Target, the ribonuclease VapC from Neolewinella: MISYFDTSVLLAALITKHELHDKAKLTLQKALSSGTAVSTTTHAYAELYRNITKPTKFGIHLSPAAAAETIINGIGNLLTIVELTKADYEAAISRCSELGLMSSVIYDALHYEAALKAGAEVLYTDNLRDFTRLQLEGETMRIEGIR
Starting binder, a minibinder of 83 residues: QQEEDDAEFLADFFLLQLDIFSDSNPDAKFILEKLKETEDAEDFIKNSELFELFASLFRAFFGDNFTEEKIKSVIRAAVEILQ

Modelled complex:
Amino acid sequence: MISYFDTSVLLAALITKHELHDKAKLTLQKALSSGTAVSTTTHAYAELYRNITKPTKFGIHLSPAAAAETIINGIGNLLTIVELTKADYEAAISRCSELGLMSSVIYDALHYEAALKAGAEVLYTDNLRDFTRLQLEGETMRIEGIR
Amino acid sequence: QQEEDDAEFLADFFLLQLDIFSDSNPDAKFILEKLKETEDAEDFIKNSELFELFASLFRAFFGDNFTEEKIKSVIRAAVEILQ
């Protein structure tokens, strides 16, 4: 069973003091232990770096060097990383346009398109409503929260 | 403080990796079990066979860009997390 994890769940799994840390970590651990592909996208690399290197309400952040090792070697060695091409960006834009969705939803659409490209049967996110809105009729990938 | 935060994040991820691979890698299983049994991280660090095995596994996952002092900090964080 191929699964996809968006940045919100990965971030929660990385930040020990995140309110959803235990749930995100357990969800990720269960998926990785199943022996099937667990995926995310190259776009998540940028989002993770931005979020884990800046001061947060959690009172801690990673140095640039530790963030690079965590993302490139940690995430990169555990997950299948879906690369986003020009065509994938165009598909994400077309999806948002067809659904009348605007602004920052484009970043969620990049995740959604990457999940489809990976053949994911389930997409895990902390933003359940946002990803459910991206689903077109006939698409069967499940969208699941981490509660 | 930054070094301790870094070590905590790296340790948490390394512990996850050891758990995932423990069914297929006897060294990963052994190190994870030894970490769980450890009450004082300095006892683990002073045991050169445990330290070198931990360091070998850690470098296999995260690469060679870590000093021994950084790996010791990761061990201390890992023992603390498991308590």

VapC proteins are the toxin halves of bacterial toxin-antitoxin pairs. The site considered here combines helical and loop surface. The target's helices contribute A13, L14, H21, K25, Q29, L32, S33, A66, E69, T70, N73, G74, I75 and L78; its loops contribute I15, T16, K17, I60, H61, L62 and S63. The patch is therefore mixed, with greasy side chains lying close to the positive charge of K25 and the negative charge of E69.

Structures and outcomes alike were computed by a prediction model, not measured, and real binding may differ. The model did not settle on a reliable placement for the starting binder, so its contacts could not be read. Each trial below was compared with the running best, which at first was this starting binder.

### Trial 1: I20A

The substitution I20A, on the binder's first helix, was predicted to bind about as well as the starting binder, which remained the running best. It replaced a branched, greasy side chain with a single methyl group. Neither version had a dependable predicted placement, so the contacts explain nothing here, and the result says little about what the target wants opposite position 20.

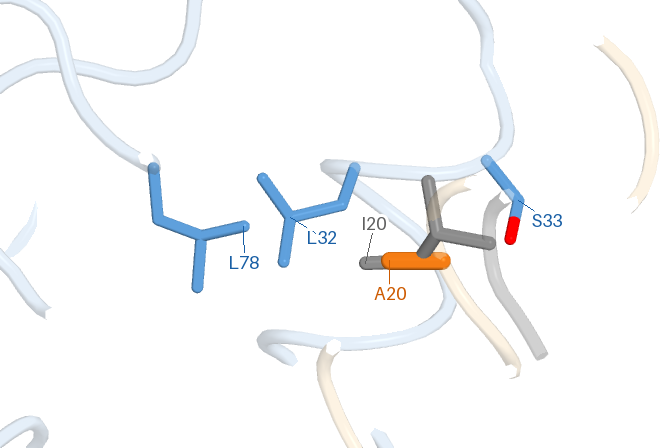
Close-up of I20A, with the old side chain in gray, the new one in orange and target residues L32, S33 and L78 in blue. Here and below, any dashes link polar atoms that lie close in one sampled model; only those that persist from model to model count as bonds in the text.

### Trial 2: F9I

F9I, also on the first helix, was predicted to bind far better, and it was carried forward as the new running best. The placement of F9 had been uncertain, whereas I9 was modelled with confidence against the target's loop residues I60, H61 and L62. Both side chains are hydrophobic, so greasiness alone cannot account for the change. The smaller, non-aromatic shape of isoleucine may suit this loop better.

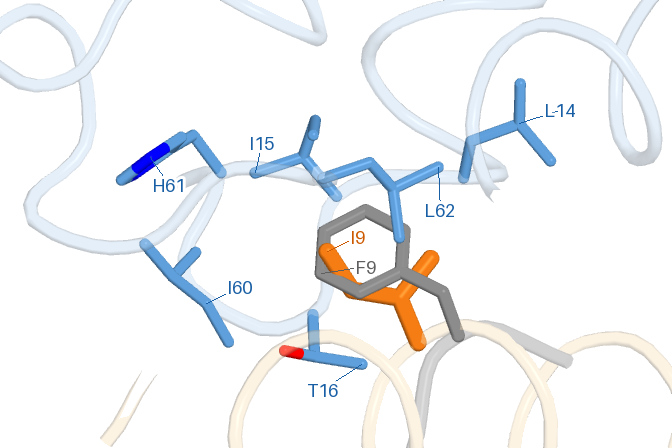
Close-up of F9I, with target residues L14, I15, T16, I60, H61 and L62.

### Trial 3: I9Q

At the same position, I9Q was predicted to bind far worse than the running best, which kept I9. The glutamine was not idle: it hydrogen-bonded to both the side chain and the backbone of the target's T16, and it lay against T16, I60 and L62. It lost the contact with H61, however. A likely reason for the drop is that a polar side chain is a poor substitute for a greasy one beside I60 and L62, even when it finds hydrogen bonds.

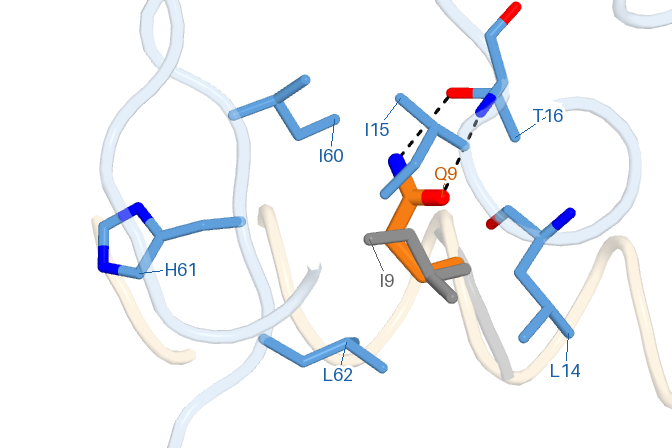
Close-up of I9Q, with target residues L14, I15, T16, I60, H61 and L62.

### Trial 4: F13S

F13S, one helical turn further along, was predicted to bind worse, and the running best was unchanged. F13 had rested against the target's L14, T70, G74, I75 and L78; S13 kept only a faint contact with G74. Near the start of the binder, Q1 gained contact with H61, Q2 with L62, and D5 formed a salt bridge with K17, while Q2 lost its hydrogen bonds to H61 and D6 its contact with L62. The small, polar serine probably could not replace the broad hydrophobic contact of phenylalanine.

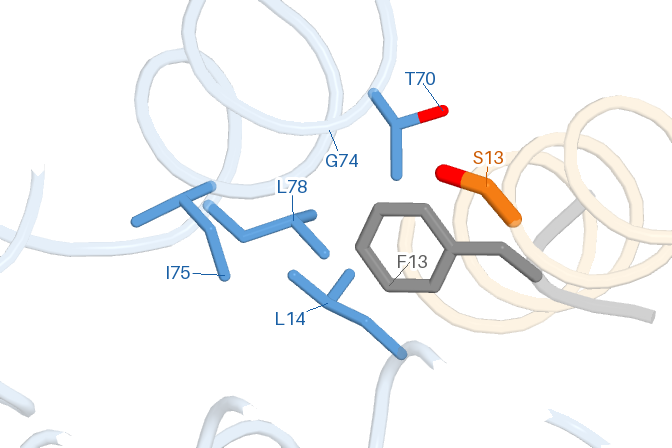
Close-up of F13S, with target residues L14, T70, G74, I75 and L78.

### Trial 5: F13L

F13L was likewise predicted to bind worse than the running best, so F13 stayed. Leucine is hydrophobic too, yet it touched only L14 of the five target residues that F13 had reached. Elsewhere, E8 gained a salt bridge with K17 and the backbone of F61 a hydrogen bond to N77, while I9 lost H61, Q17 lost L78 and I20 lost Q29. Leucine's smaller size, without an aromatic ring, may explain the narrower contact.

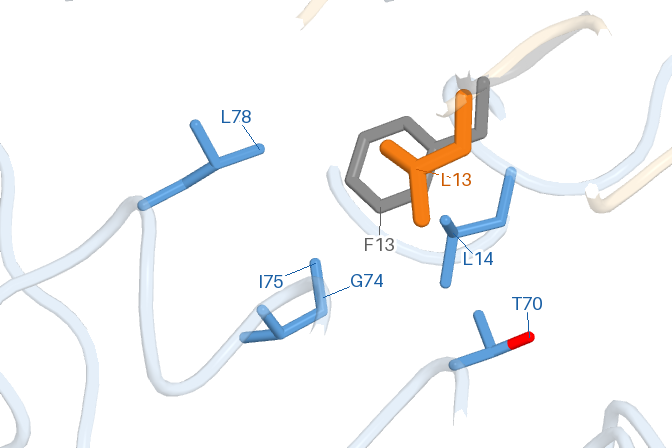
Close-up of F13L, with target residues L14, T70, G74, I75 and L78.

### Trial 6: D12E

D12E was predicted to bind far worse, and the running best kept its aspartate. D12, on the first helix, had formed a salt bridge with the target's K25 and a hydrogen bond to H21, while lying against T16 and K25. With E12 the model no longer gave a trustworthy placement, so no replacement contacts can be described. Charge was conserved, which points to the extra length of glutamate as the likely difficulty.

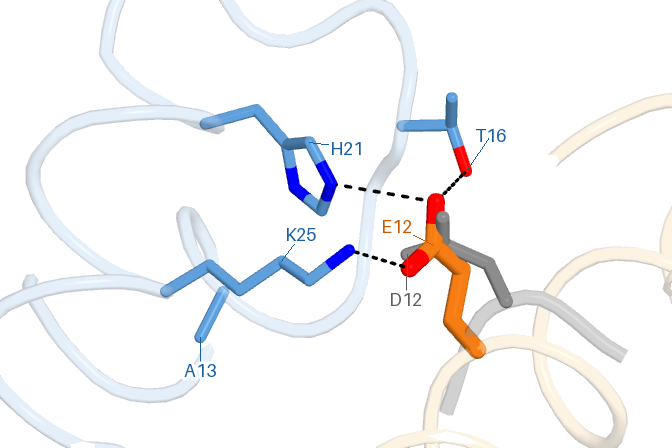
Close-up of D12E, with target residues A13, T16, H21 and K25.

### Trial 7: L10K

L10K was predicted to bind far worse than the running best, which was retained. L10 had made only light contact with the target's A66 and T70. K10 appeared to do more: it formed a salt bridge with E69, lay along it, and hydrogen-bonded to the backbone of A66. F61 also gained contact with N77, including a backbone hydrogen bond. Against this, E8 lost I60, I9 lost H61 and F13 lost T70. The new charge pair evidently did not compensate in the prediction, perhaps because a charged side chain is costly to place where a greasy one had been.

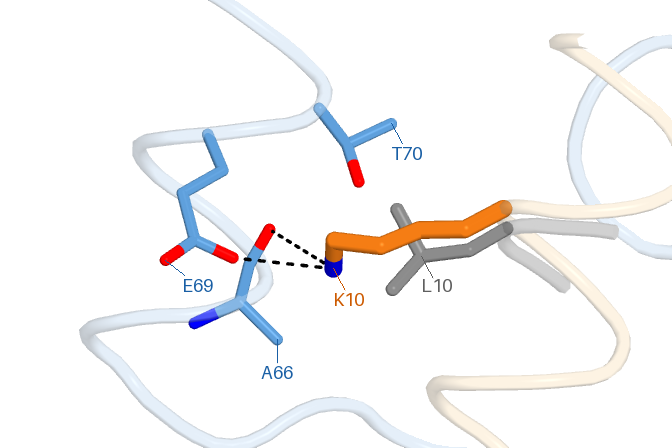
Close-up of L10K, with target residues A66, E69 and T70.

### Trial 8: D5M

D5M was predicted to bind about equally well, and the running best stayed in place. D5, near the start of the first helix, had lain against the target's I60; M5 covered I60 and reached H61 as well. Exchanging a charged side chain for a greasy one thus made no clear difference, which suggests that this position is permissive.

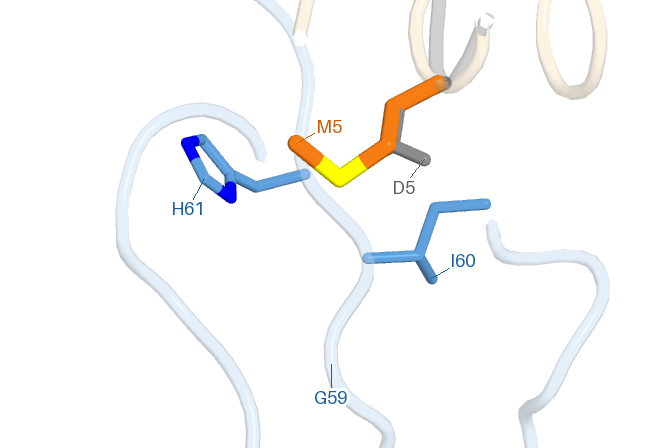
Close-up of D5M, with target residues G59, I60 and H61.

### Trial 9: I20V

I20V returned to position 20, this time with a confident placement to compare. It was predicted to match the running best, which was not replaced. I20 had rested on the target's Q29 and L32, and V20 did the same. The two side chains are both branched and hydrophobic, differing by one carbon, so the similar result is unsurprising.

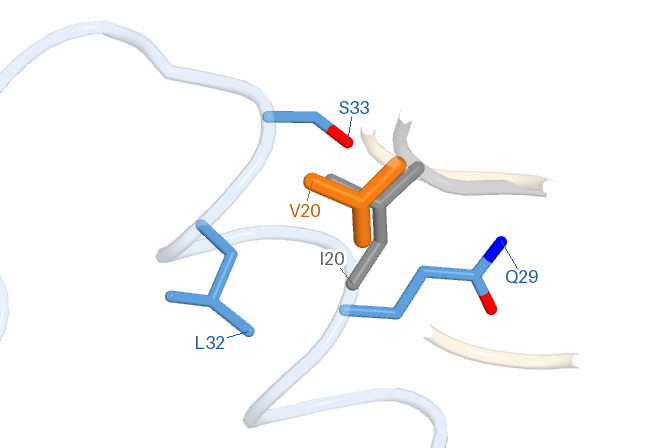
Close-up of I20V, with target residues Q29, L32 and S33.

### Trial 10: F66N

F66N, in the loop after the binder's fourth helix, was predicted to bind worse, and F66 was kept. The phenylalanine had lain against the target's E69, where N66 left only a slight contact. Other residues turned towards the target's charges: K70 formed a salt bridge with E69, E8 formed one with K17, and F62 moved against E69. Meanwhile D6 lost L62, E8 lost I60 and I9 lost H61. The smaller, polar asparagine probably gave up useful coverage by the aromatic ring.

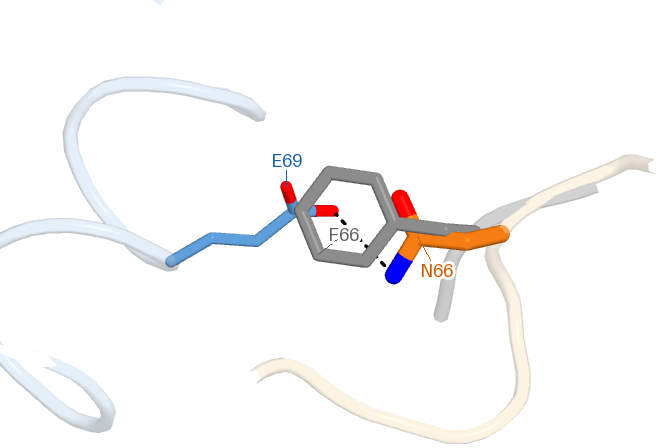
Close-up of F66N, with target residue E69.

### Trial 11: F13H

F13H was predicted to bind worse than the running best, which again kept F13. H13 still touched the target's L14 and G74 and added a hydrogen bond to the backbone of G74, but it lost T70, I75 and L78. E8 gained a salt bridge with K17, and Q17 a hydrogen bond to the backbone of G74. Histidine has a ring, but a smaller and more polar one, which may be why it served this largely greasy pocket less well.

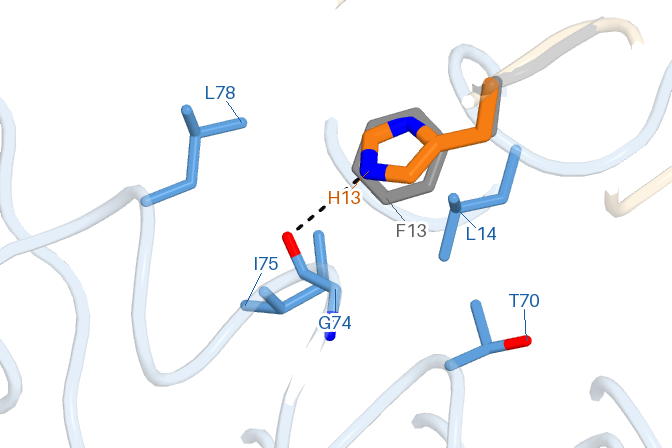
Close-up of F13H, with target residues L14, T70, G74, I75 and L78.

### Trial 12: D19I

D19I was predicted to bind about as well as the running best, which was left unaltered. D19, towards the end of the first helix, had hydrogen-bonded to the target's Q29; I19 only grazed that residue. Losing the bond had no clear effect, so it seems to have contributed little to the prediction.

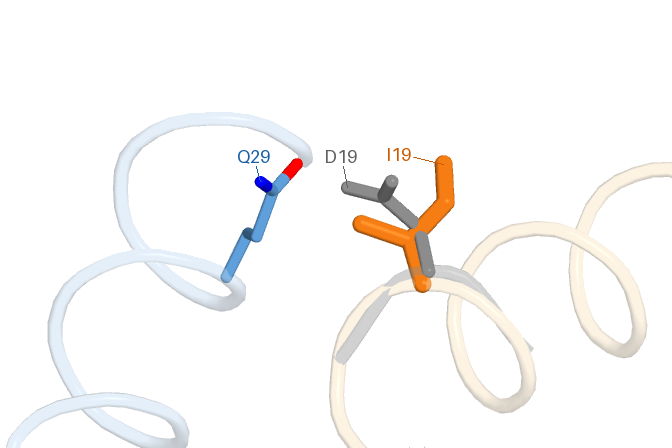
Close-up of D19I, with target residue Q29.

### Trial 13: D6T

D6T was predicted to bind far worse, and D6 remained in the running best. The aspartate had hydrogen-bonded to both the side chain and the backbone of the target's S63, while touching L62 and A66. With T6 the predicted placement became unreliable, so its contacts cannot be compared. Threonine can also hydrogen-bond, but it lacks the negative charge of aspartate, and that may be what mattered.

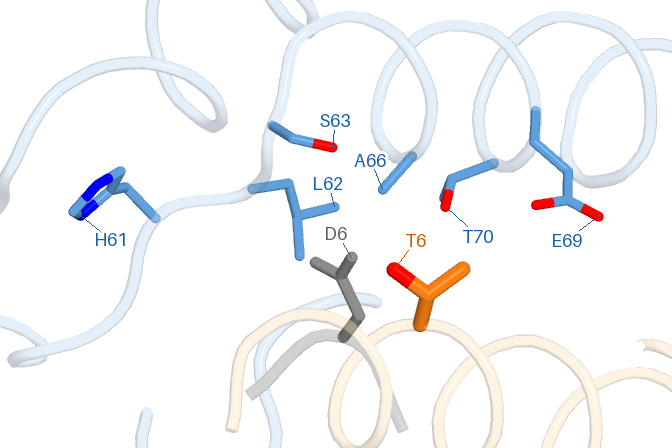
Close-up of D6T, with target residues H61, L62, S63, A66, E69 and T70.

### Trial 14: F62L

F62L, on the fourth helix, was predicted to bind better, and it became the new running best. F62 had rested on the target's T70 and G74, with a backbone hydrogen bond to N73. L62 made only light contact with E69, T70, N73 and G74. F13 also lost I75, and Q17 lost L78. The contacts became thinner rather than richer, so they do not explain the gain.

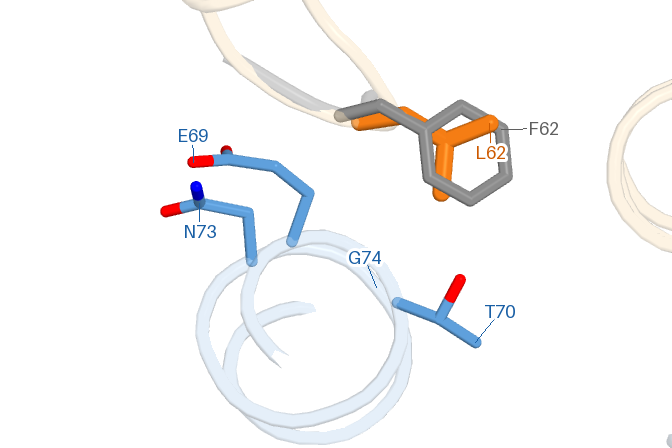
Close-up of F62L, with target residues E69, T70, N73 and G74.

### Trial 15: D5Q

D5Q was predicted to perform on a par with the running best, which did not change. Q5 kept the contact with the target's I60 and added hydrogen bonds to the side chain and backbone of H61. These extra bonds brought no clear benefit, in keeping with the tolerance already seen at position 5 with methionine.

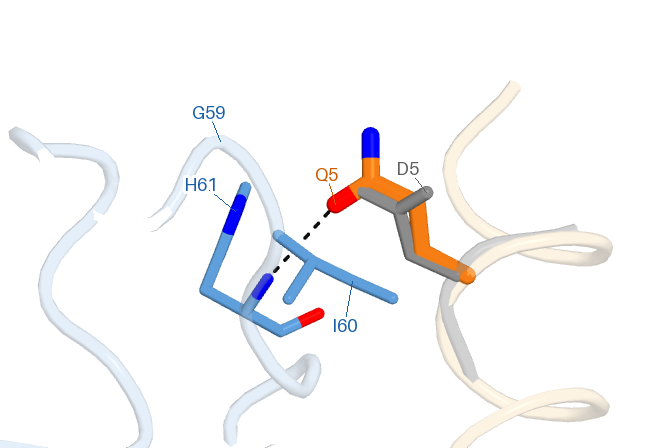
Close-up of D5Q, with target residues G59, I60 and H61.

### Trial 16: F61M

F61M, next to L62 on the fourth helix, was predicted to bind about equally well, and F61 was retained. Both side chains lay at the fringe of the interface, in slight contact with the target's N73 and G74. With so little contact on either side, and both residues hydrophobic, a similar outcome is reasonable.

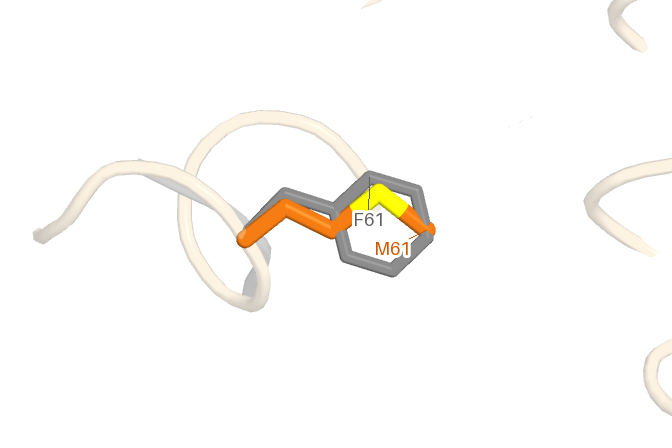
Close-up of F61M, with no target residue close enough to be drawn.

### Trial 17: E52D

E52D, also on the fourth helix, was predicted to make no clear difference, and the running best stood. Neither E52 nor D52 had a lasting contact with the target. The substitution shortened a side chain of the same charge away from the interface, which fits the neutral result.

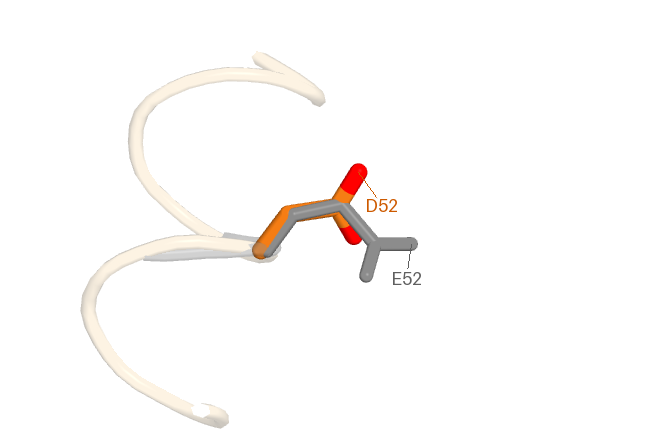
Close-up of E52D, with no target residue close enough to be drawn.

### The overall best and what this target wants

The overall best was the starting binder carrying F9I and F62L, predicted to bind far better than the start: QQEEDDAEILADFFLLQLDIFSDSNPDAKFILEKLKETEDAEDFIKNSELFELFASLFRAFLGDNFTEEKIKSVIRAAVEILQ

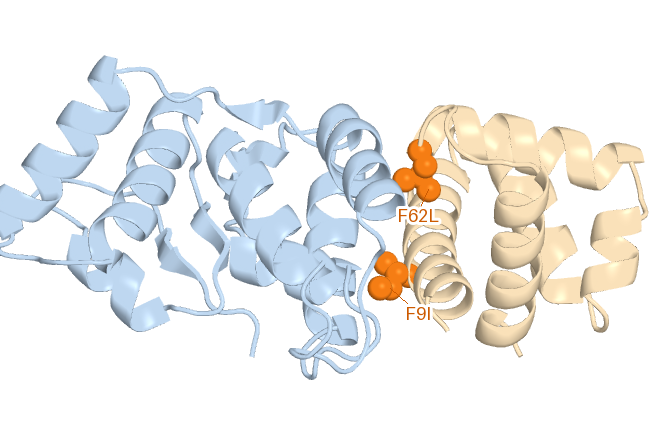
The whole final complex, with the target in pale blue, the binder in pale orange, and the side chains at positions 9 and 62, which differ from the start, as orange spheres.

The predictions favor a binder whose first helix carries most of the interface. At position 9, facing the target's I60, H61 and L62, they favor a compact aliphatic side chain: isoleucine surpassed both the bulkier phenylalanine and the polar glutamine. At position 13, facing L14, T70, G74 and L78, they favor phenylalanine, since serine, leucine and histidine were all weaker in the model. Position 10 is best left greasy, as lysine fared badly despite pairing with E69.

Two acidic positions also stand out. Aspartate is favored at position 12, near H21 and K25, where even glutamate was predicted to be much worse, and at position 6, near S63, where threonine was. Beyond the first helix, an aromatic side chain at position 66 is preferred to asparagine beside E69, and leucine at position 62 to phenylalanine, though the contacts do not show why.

Positions 5, 19, 52 and 61 tolerated the changes tried, as did position 20 when isoleucine became valine; the alanine result there is uninformative. The main things to avoid are polar or charged replacements at the greasy positions 9, 10 and 13, and loss of the aspartates at 6 and 12. An added hydrogen bond or salt bridge is not a reliable sign of improvement: several appeared in variants predicted to be no better, or much worse.